Reading the interface between a nanobody and the toxin RelE

The starting design is a nanobody (VHH) that lays its CDR loops and one framework face against the addiction module toxin RelE from Bacillales. Every structure and binding verdict here comes from computation, not experiment.

Target sequence: MLPQSKITYSPAAVDDFDEIFSYISANDISAADKQLQKLDHHLSKLAEFPEMGSVLSEDDYTLVQRGYRFIVVSPYLIFYRIIRSNVIIHRILHGRRDYLRELFGSYD

Starting nanobody: QVQLQESGGGLVQPGGSLRLSCAASGSISDFEEVGWYRQPPGKQREWVATIYEGNTTLYADSVKGRFAISRDNAKNTVYLQMNDLKPEDTAVYYCNADHGTTSSWGQGTQVTVSS

The two are predicted to dock like this:
């Protein structure tokens, strides 16, 4: 693919990835591999279309969310921002978790 | 490989409406997501809207509130209802059906919004 945004990962996103892979692979290494292929495919799409995710401004827990976007890679949500044409992956969280608490933690 | 065919494009005045269809040769319920993309004249293809397997929808900011994506699994078709059309919506519109690890593109349908 010609012009593509650079993808970078926050330390928390790296931890999220490791947690997901460890969880799935403990039960089914083939399923873990397939999930990695899905993630890689969708991140390649995101690099080509960085604005394809939704903005989080309308959530019940909207106190801090400036510029965050997400895409769905079932069953996970990938939360990211676009900074100077770079896509920064902040979190990768299961869609049924309290993603606002996970994304922003317990800071008041 | 699934084949996709867009239809419903045409010439319309500003403020008008069009409904695009994306018909699939296979079962559309097998796809994790189907999206609409567009390529304006002289520009790169850009994302417009996505509908997921669970019927969650996402829209680009430029079309939110004006466009609606939907699907009919019985007809193997995804729709893009486009209302309050503006000259900047002029583009070739493509659908993309994604089954998780790869996706397929349609051939595109032209939408021209001009007075």
């Amino acid at each position: 693919m010609l012009p593509q945004s650079k993808i970078t990962y926050s330390p928390a996103a790296v931890d999220d990835f490791d947690e997901i892979f460890s969880y799935i692979s403990a039960n089914d290494i083939s399923a873990a591999d397939k999930q990695l292929q899905k993630l890689d495919h969708h991140l390649s799409k995101l690099a080509e279309f960085p604005e394809m995710g939704s903005v989080l401004s309308e959530d019940d827990y909207t106190l801090v969310q400036r510029g965050y976007r997400f895409i769905v890679v079932s069953p996970y949500l990938i939360f990211y921002r676009i900074i100077r044409s770079n896509v920064i992956i902040h979190r990768i969280l299961h869609g049924r978790r309290d993603y606002l608490r996970e994304l922003f933690g317990s800071y008041d | 490989q699934v084949q996709l065919q867009e239809s419903g494009g045409g010439l319309v005045q500003p403020g008008g409406s069009l409904r695009l269809s994306c018909a699939a040769s296979g079962s559309i319920s097998d796809f994790e997501e189907v999206g609409w993309y567009r390529q304006p004249p002289g520009k790169q293809r850009e994302w417009v809207a996505t509908i997921y397997e669970g019927n969650t929808t996402l829209y680009a900011d430029s079309v939110k509130g004006r466009f609606a994506i939907s699907r009919d699994n019985a007809k193997n078709t995804v729709y893009l209802q486009m209302n309050d059309l503006k000259p900047e919506d002029t583009a070739v519109y493509y659908c993309n059906a994604d089954h998780g690890t790869t996706s397929s593109w349609g051939q595109g349908t032209q939408v021209t919004v001009s007075s």

Numbering runs sequentially along each chain, without an antibody scheme. In the binder's CDR1, E32 and E33 form salt bridges with target K38 and K45, respectively. CDR3 follows the same helical stretch: D98 engages target H41 and K45, and T101 rests against target Q37 and K38. Framework residues Y37, R45 and W47 gather around target F49. In CDR2, Y52 meets target V72, while L58 lies against target S54 and F70. This design is the current lead, and each new design is built on and compared with the lead of the moment.

1. Q: What does Y52F+G100S+T101R do, spanning CDR2 and CDR3? A: It ranks far lower and is set aside. The binder loses a hydroxyl beside target V72, gives up a flexible glycine, and puts arginine where threonine met target Q37 and K38. Repulsion from that lysine is plausible, but with no reliable bound structure and simultaneous substitutions, the cause stays open.

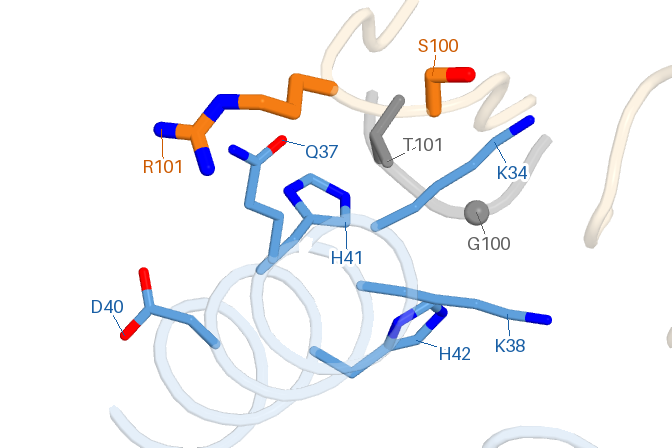
Binder T101R and G100S near target Q37, K38, H41 and H42, with old side chains gray, new ones orange and target residues blue. Dashes in these pictures mark polar contacts in a single prediction; the text goes by what most predictions agree on, which may be fewer bonds.

2. Q: How about Y52F+G100A+T102N? A: This design underperforms in silico and cannot be placed confidently on the target. Binder G100 originally skims target K38, H41 and H42, and T102 grazes target H41. Both designs so far remove the tyrosine hydroxyl and the glycine, so either loss could matter.

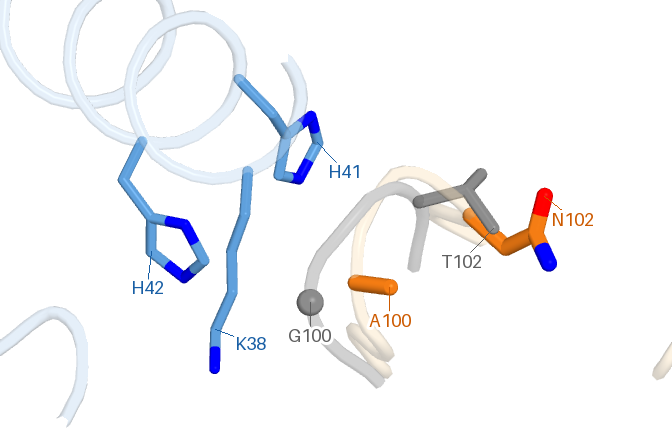
Binder G100A and T102N with target K38, H41 and H42.

3. Q: What follows from D98M+T102S in CDR3? A: The pair is predicted to be tolerated, and the current lead stays. Methionine replaces aspartate's hydrogen bond to target H41 and salt bridge to K45 with packing along H41, H42 and K45. Binder Y37 and N96 now hydrogen-bond to that lysine, perhaps compensating. Serine, like the threonine before it, only brushes target H41.

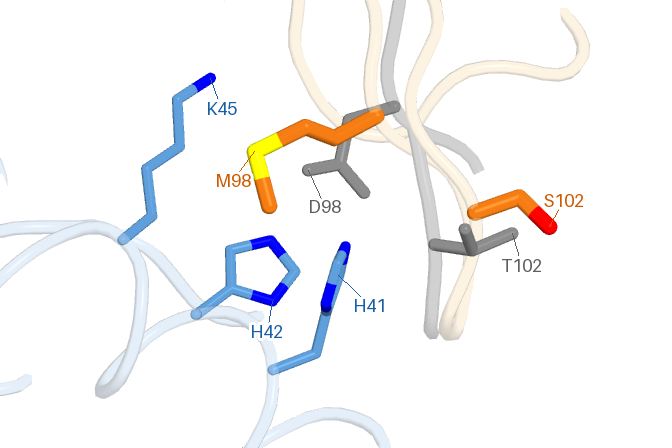
Binder D98M and T102S beside target H41, H42 and K45.

4. Q: And T102V alone, exchanging a hydroxyl for a methyl? A: It ranks about level and is not kept. The faint contact with target H41 fades, suggesting that this side chain contributes little. Nearby, binder N96 gains a hydrogen bond to target K45 while D98 loses its own to target H41.

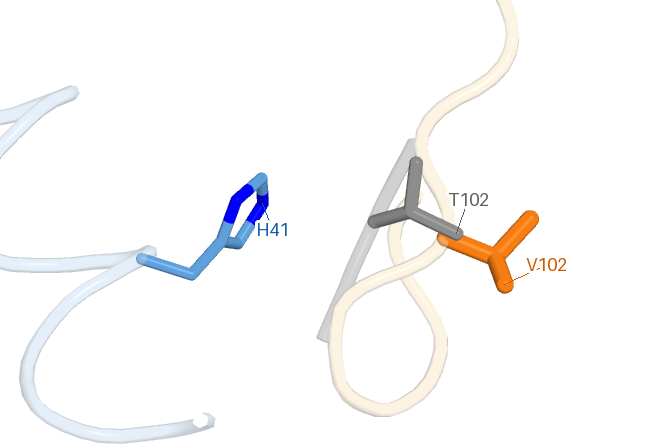
Binder T102V with target H41.

5. Q: What happens when T101E adds an acid to CDR3? A: Predicted affinity holds roughly steady, leaving the current lead in place. Threonine lay against target Q37 and K38, whereas glutamate lies against K34 and K38. No salt bridge appears, so a neighboring opposite charge does not guarantee a gain.

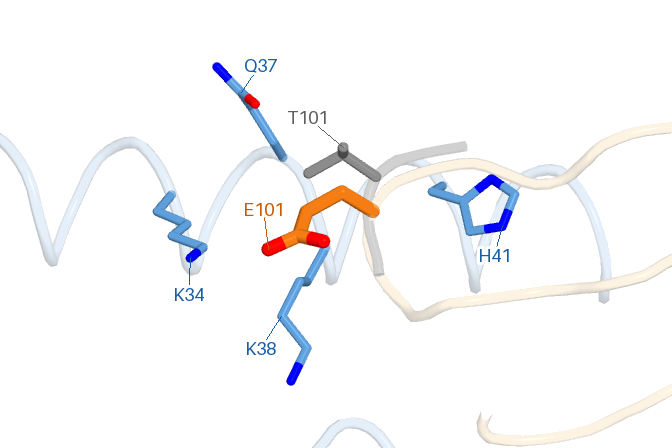
Binder T101E among target K34, Q37, K38 and H41.

6. Q: How does E32D+T56I+T102S fare, with a substitution in each CDR? A: It outperforms the start in silico and becomes the current lead. The shorter acid keeps the salt bridge to target K38, and serine still grazes target H41. Isoleucine reaches target F104, where threonine had no steady partner. That hydrophobic contact is a plausible source of the gain, though no design isolates it.

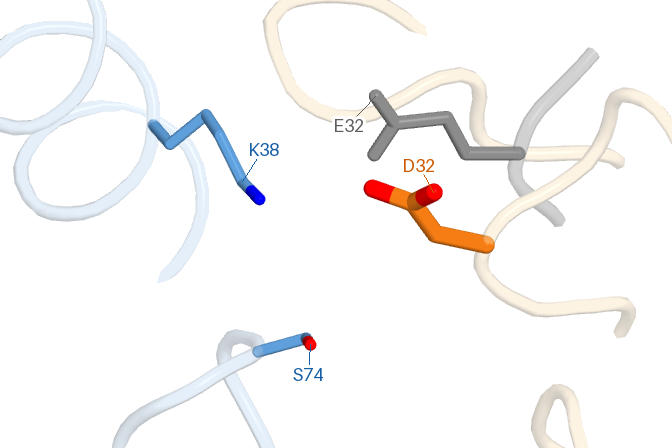
Binder E32D, with target K38 and S74 drawn.

7. Q: What if L58G removes a CDR2 side chain? A: The ranking hardly moves, and leucine stays. In the current lead, leucine only skims target M52, G53, S54 and F70; glycine retains a faint contact with S54. Binder Y52 and I56 gain packing with target I71 and F70, respectively, which may offset a small loss.

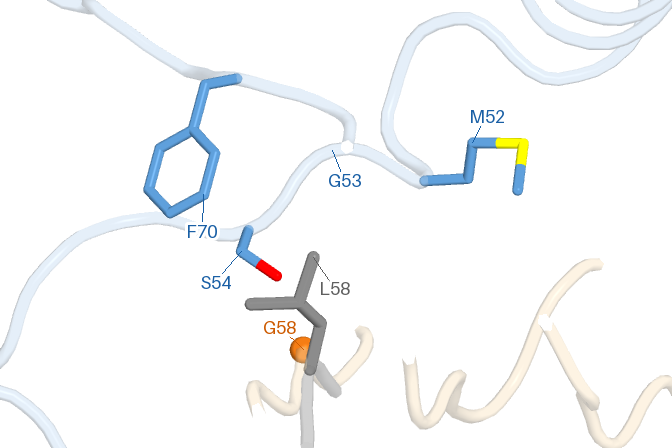
Binder L58G facing target M52, G53, S54 and F70.

8. Q: Where does S103V in CDR3 land? A: It ranks lower and is dropped. Serine brushes target H41, and valine brushes both H41 and K45. Despite new CDR2 contacts, binder G100 loses a backbone hydrogen bond to target H42, while T101 and R45 come away from target K38 and F49. The branched side chain may shift how the binder sits.

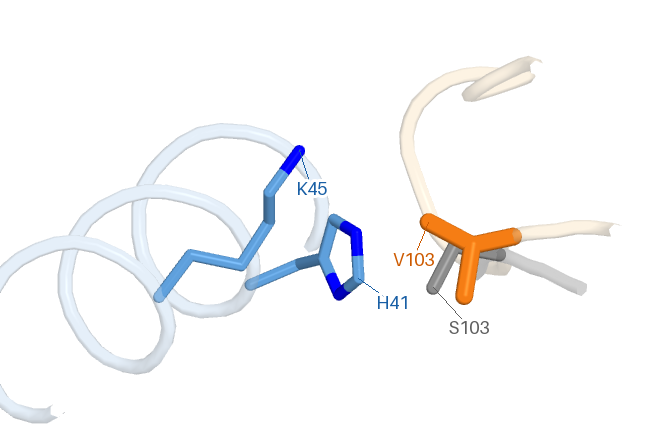
Binder S103V near target H41 and K45.

9. Q: What comes of G54N+D98M, in CDR2 and CDR3? A: Predicted affinity rises, and both substitutions join the current lead. Asparagine lightly meets target V72, where glycine had no steady contact. Methionine again trades polar bonds for packing along target H41, H42 and K45, with binder Y37 hydrogen-bonding to the lysine. Since D98M brought no net gain in design 3, the benefit may depend on G54N or on the substitutions already carried.

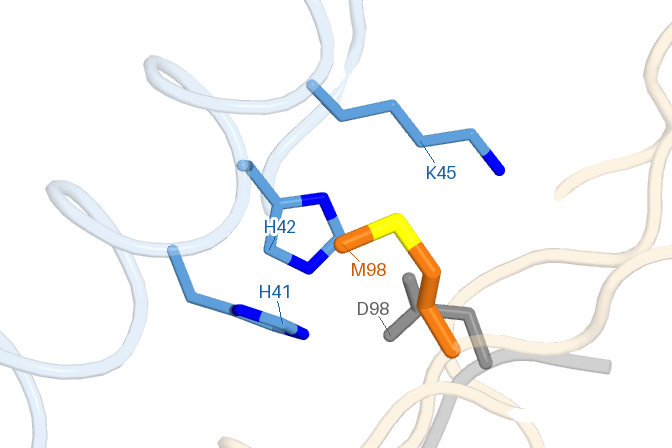
Binder D98M alongside target H41, H42 and K45.

10. Q: What is the effect of Y52L in CDR2? A: This is expected to be a much weaker binder, so tyrosine stays. The ring rests on target V72, in a strand, whereas the leucine variant finds no dependable binding position. Hydrophobicity alone appears insufficient; the ring's shape, reach or hydroxyl may be needed.

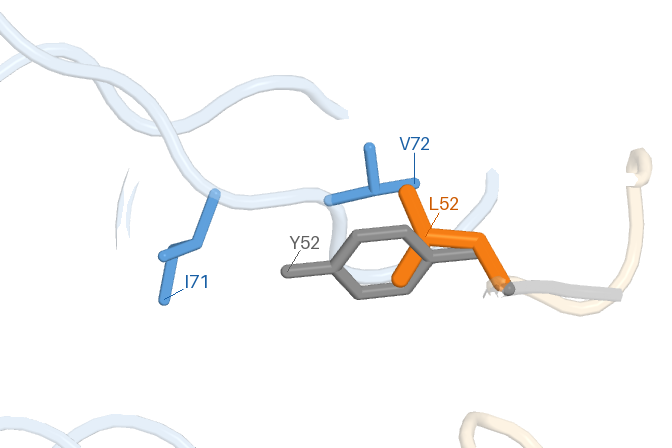
Binder Y52L, laid onto the earlier design's pose, with target I71 and V72.

11. Q: And Y52K at the same position? A: Predicted affinity falls, though less steeply than with leucine. Lysine keeps only a glancing contact with target V72, and binder E33 loses its hold on target H42. Neither replacement offers a flat aromatic surface, which may be what steadies this region.

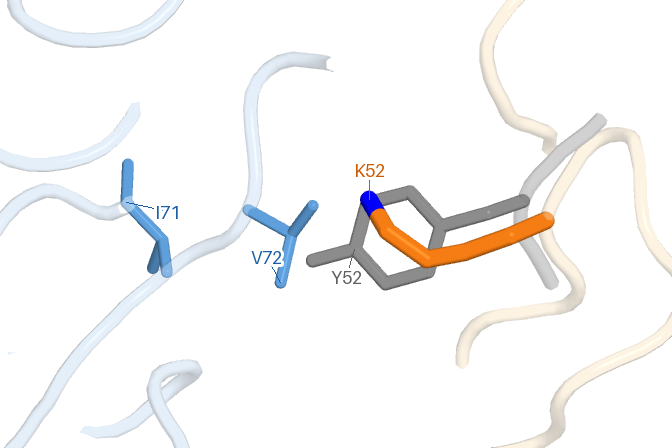
Binder Y52K beside target I71 and V72.

12. Q: How does CDR2 respond to E53Y+N54M+L58H? A: The combination is predicted to be damaging and is discarded. Tyrosine gives up glutamate's hydrogen bond and packing with target S74 and, like the new methionine, merely grazes target V72. Histidine spreads over target M52 through V55 and bonds to the G53 backbone, but lacks leucine's contact with F70. Losing the S74 interaction may outweigh those additions, although the effects cannot be separated.

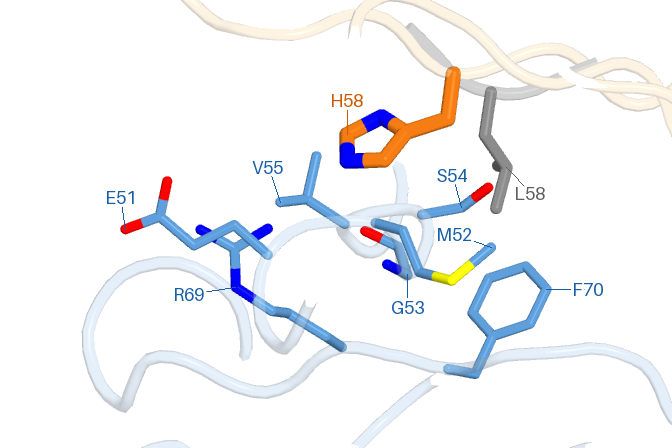
Binder L58H with target M52, G53, S54, V55 and F70.

13. Q: What does G100N change in CDR3? A: The design ranks about the same and is not adopted. Asparagine skims target K38, H41 and H42 just as glycine does. Glycine therefore seems dispensable here, at least in this background.

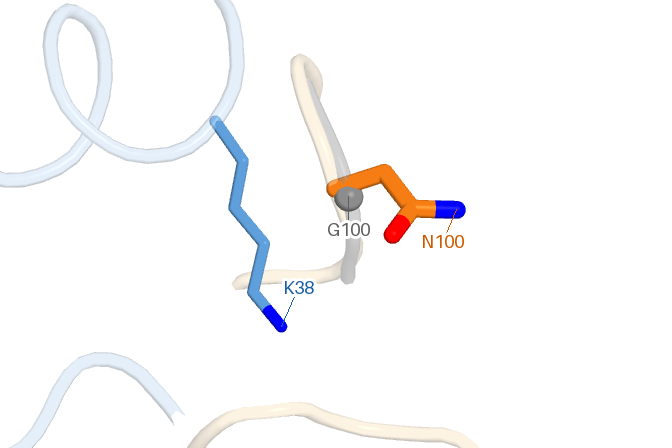
Binder G100N with target K38.

14. Q: What about Y52L+E53V+S103Y? A: It underperforms badly in silico, yielding no trustworthy complex. The substitutions remove the ring that meets target V72 and the acid that bonds to target S74, and add bulk near target H41. Y52L alone already caused a large predicted drop, so we learn little about its companions.

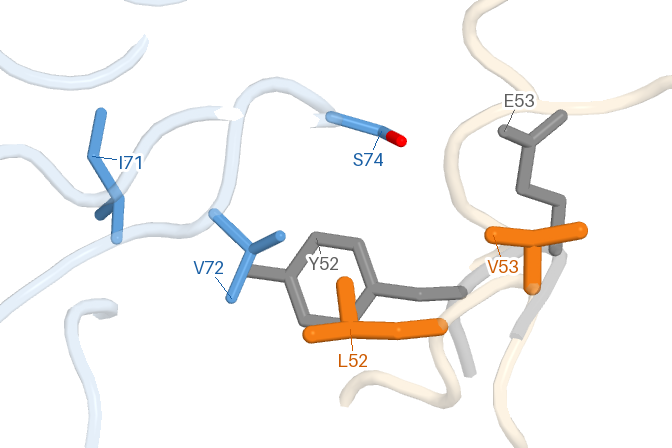
Binder Y52L and E53V with target I71, V72 and S74.

15. Q: How does L58Q, putting an amide in CDR2, compare? A: It is predicted to be advantageous and becomes the current lead. Leucine offered only packing against target G53, S54 and F70. Glutamine hydrogen-bonds to the backbone of each while staying snug against G53 and F70, and binder I56 also settles onto target F70. An amide both donates and accepts hydrogen bonds, which probably suits this exposed backbone. Neither leucine nor glycine has a side chain that can do so, consistent with their similar rankings.

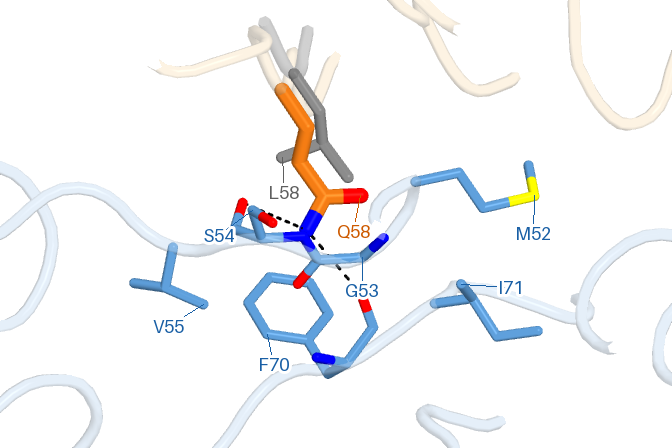
Binder L58Q among target G53, S54, F70 and their neighbors.

16. Q: What results from E33L+T50W, in CDR1 and CDR2? A: Predicted affinity falls sharply, and the current lead stands. Leucine cannot preserve glutamate's salt bridge to target K45, and tryptophan adds a large ring where threonine just reached target M52. Lost charge pairing or crowding could be responsible, but no reliable bound model is available to distinguish them.

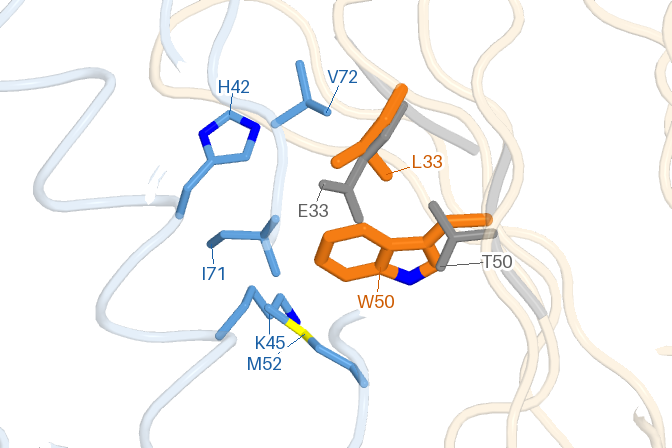
Binder E33L and T50W with target H42, K45, M52, I71 and V72.

The best design overall is design 15, which carries E32D+G54N+T56I+L58Q+D98M+T102S and is expected to be a much stronger binder than the start.

Final nanobody: QVQLQESGGGLVQPGGSLRLSCAASGSISDFDEVGWYRQPPGKQREWVATIYENNITQYADSVKGRFAISRDNAKNTVYLQMNDLKPEDTAVYYCNAMHGTSSSWGQGTQVTVSS

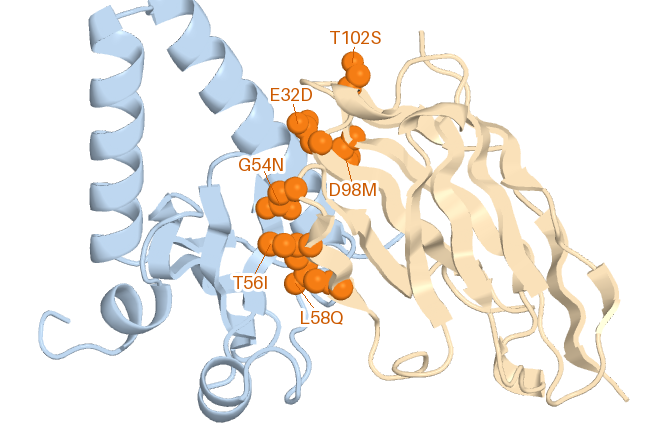
The whole final complex, with the target pale blue, the binder pale orange and side chains that differ from the start as orange spheres.

So what does RelE want from a binder? Along its helix, the predictions favor acids at binder positions 32 and 33, paired with target K38 and K45. Methionine fits at binder position 98, with Y37 and N96 supplying hydrogen bonds to target K45. Framework Y37, R45, W47 and W105 give target F49 a largely aromatic surround.

In CDR2, the clearest predicted preferences are tyrosine at 52, against target I71 and V72, and glutamine at 58, bonding to the target backbone. Isoleucine at 56 and glutamate at 53, meeting target F70 and S74, have support only from combined substitutions. Binder positions 100 to 102 accept some changes without predicted benefit. The predictions argue against leucine or lysine at 52 and valine at 103 and, less certainly, against arginine at 101, a bulky ring at 50, or removing the acids at 33 and 53.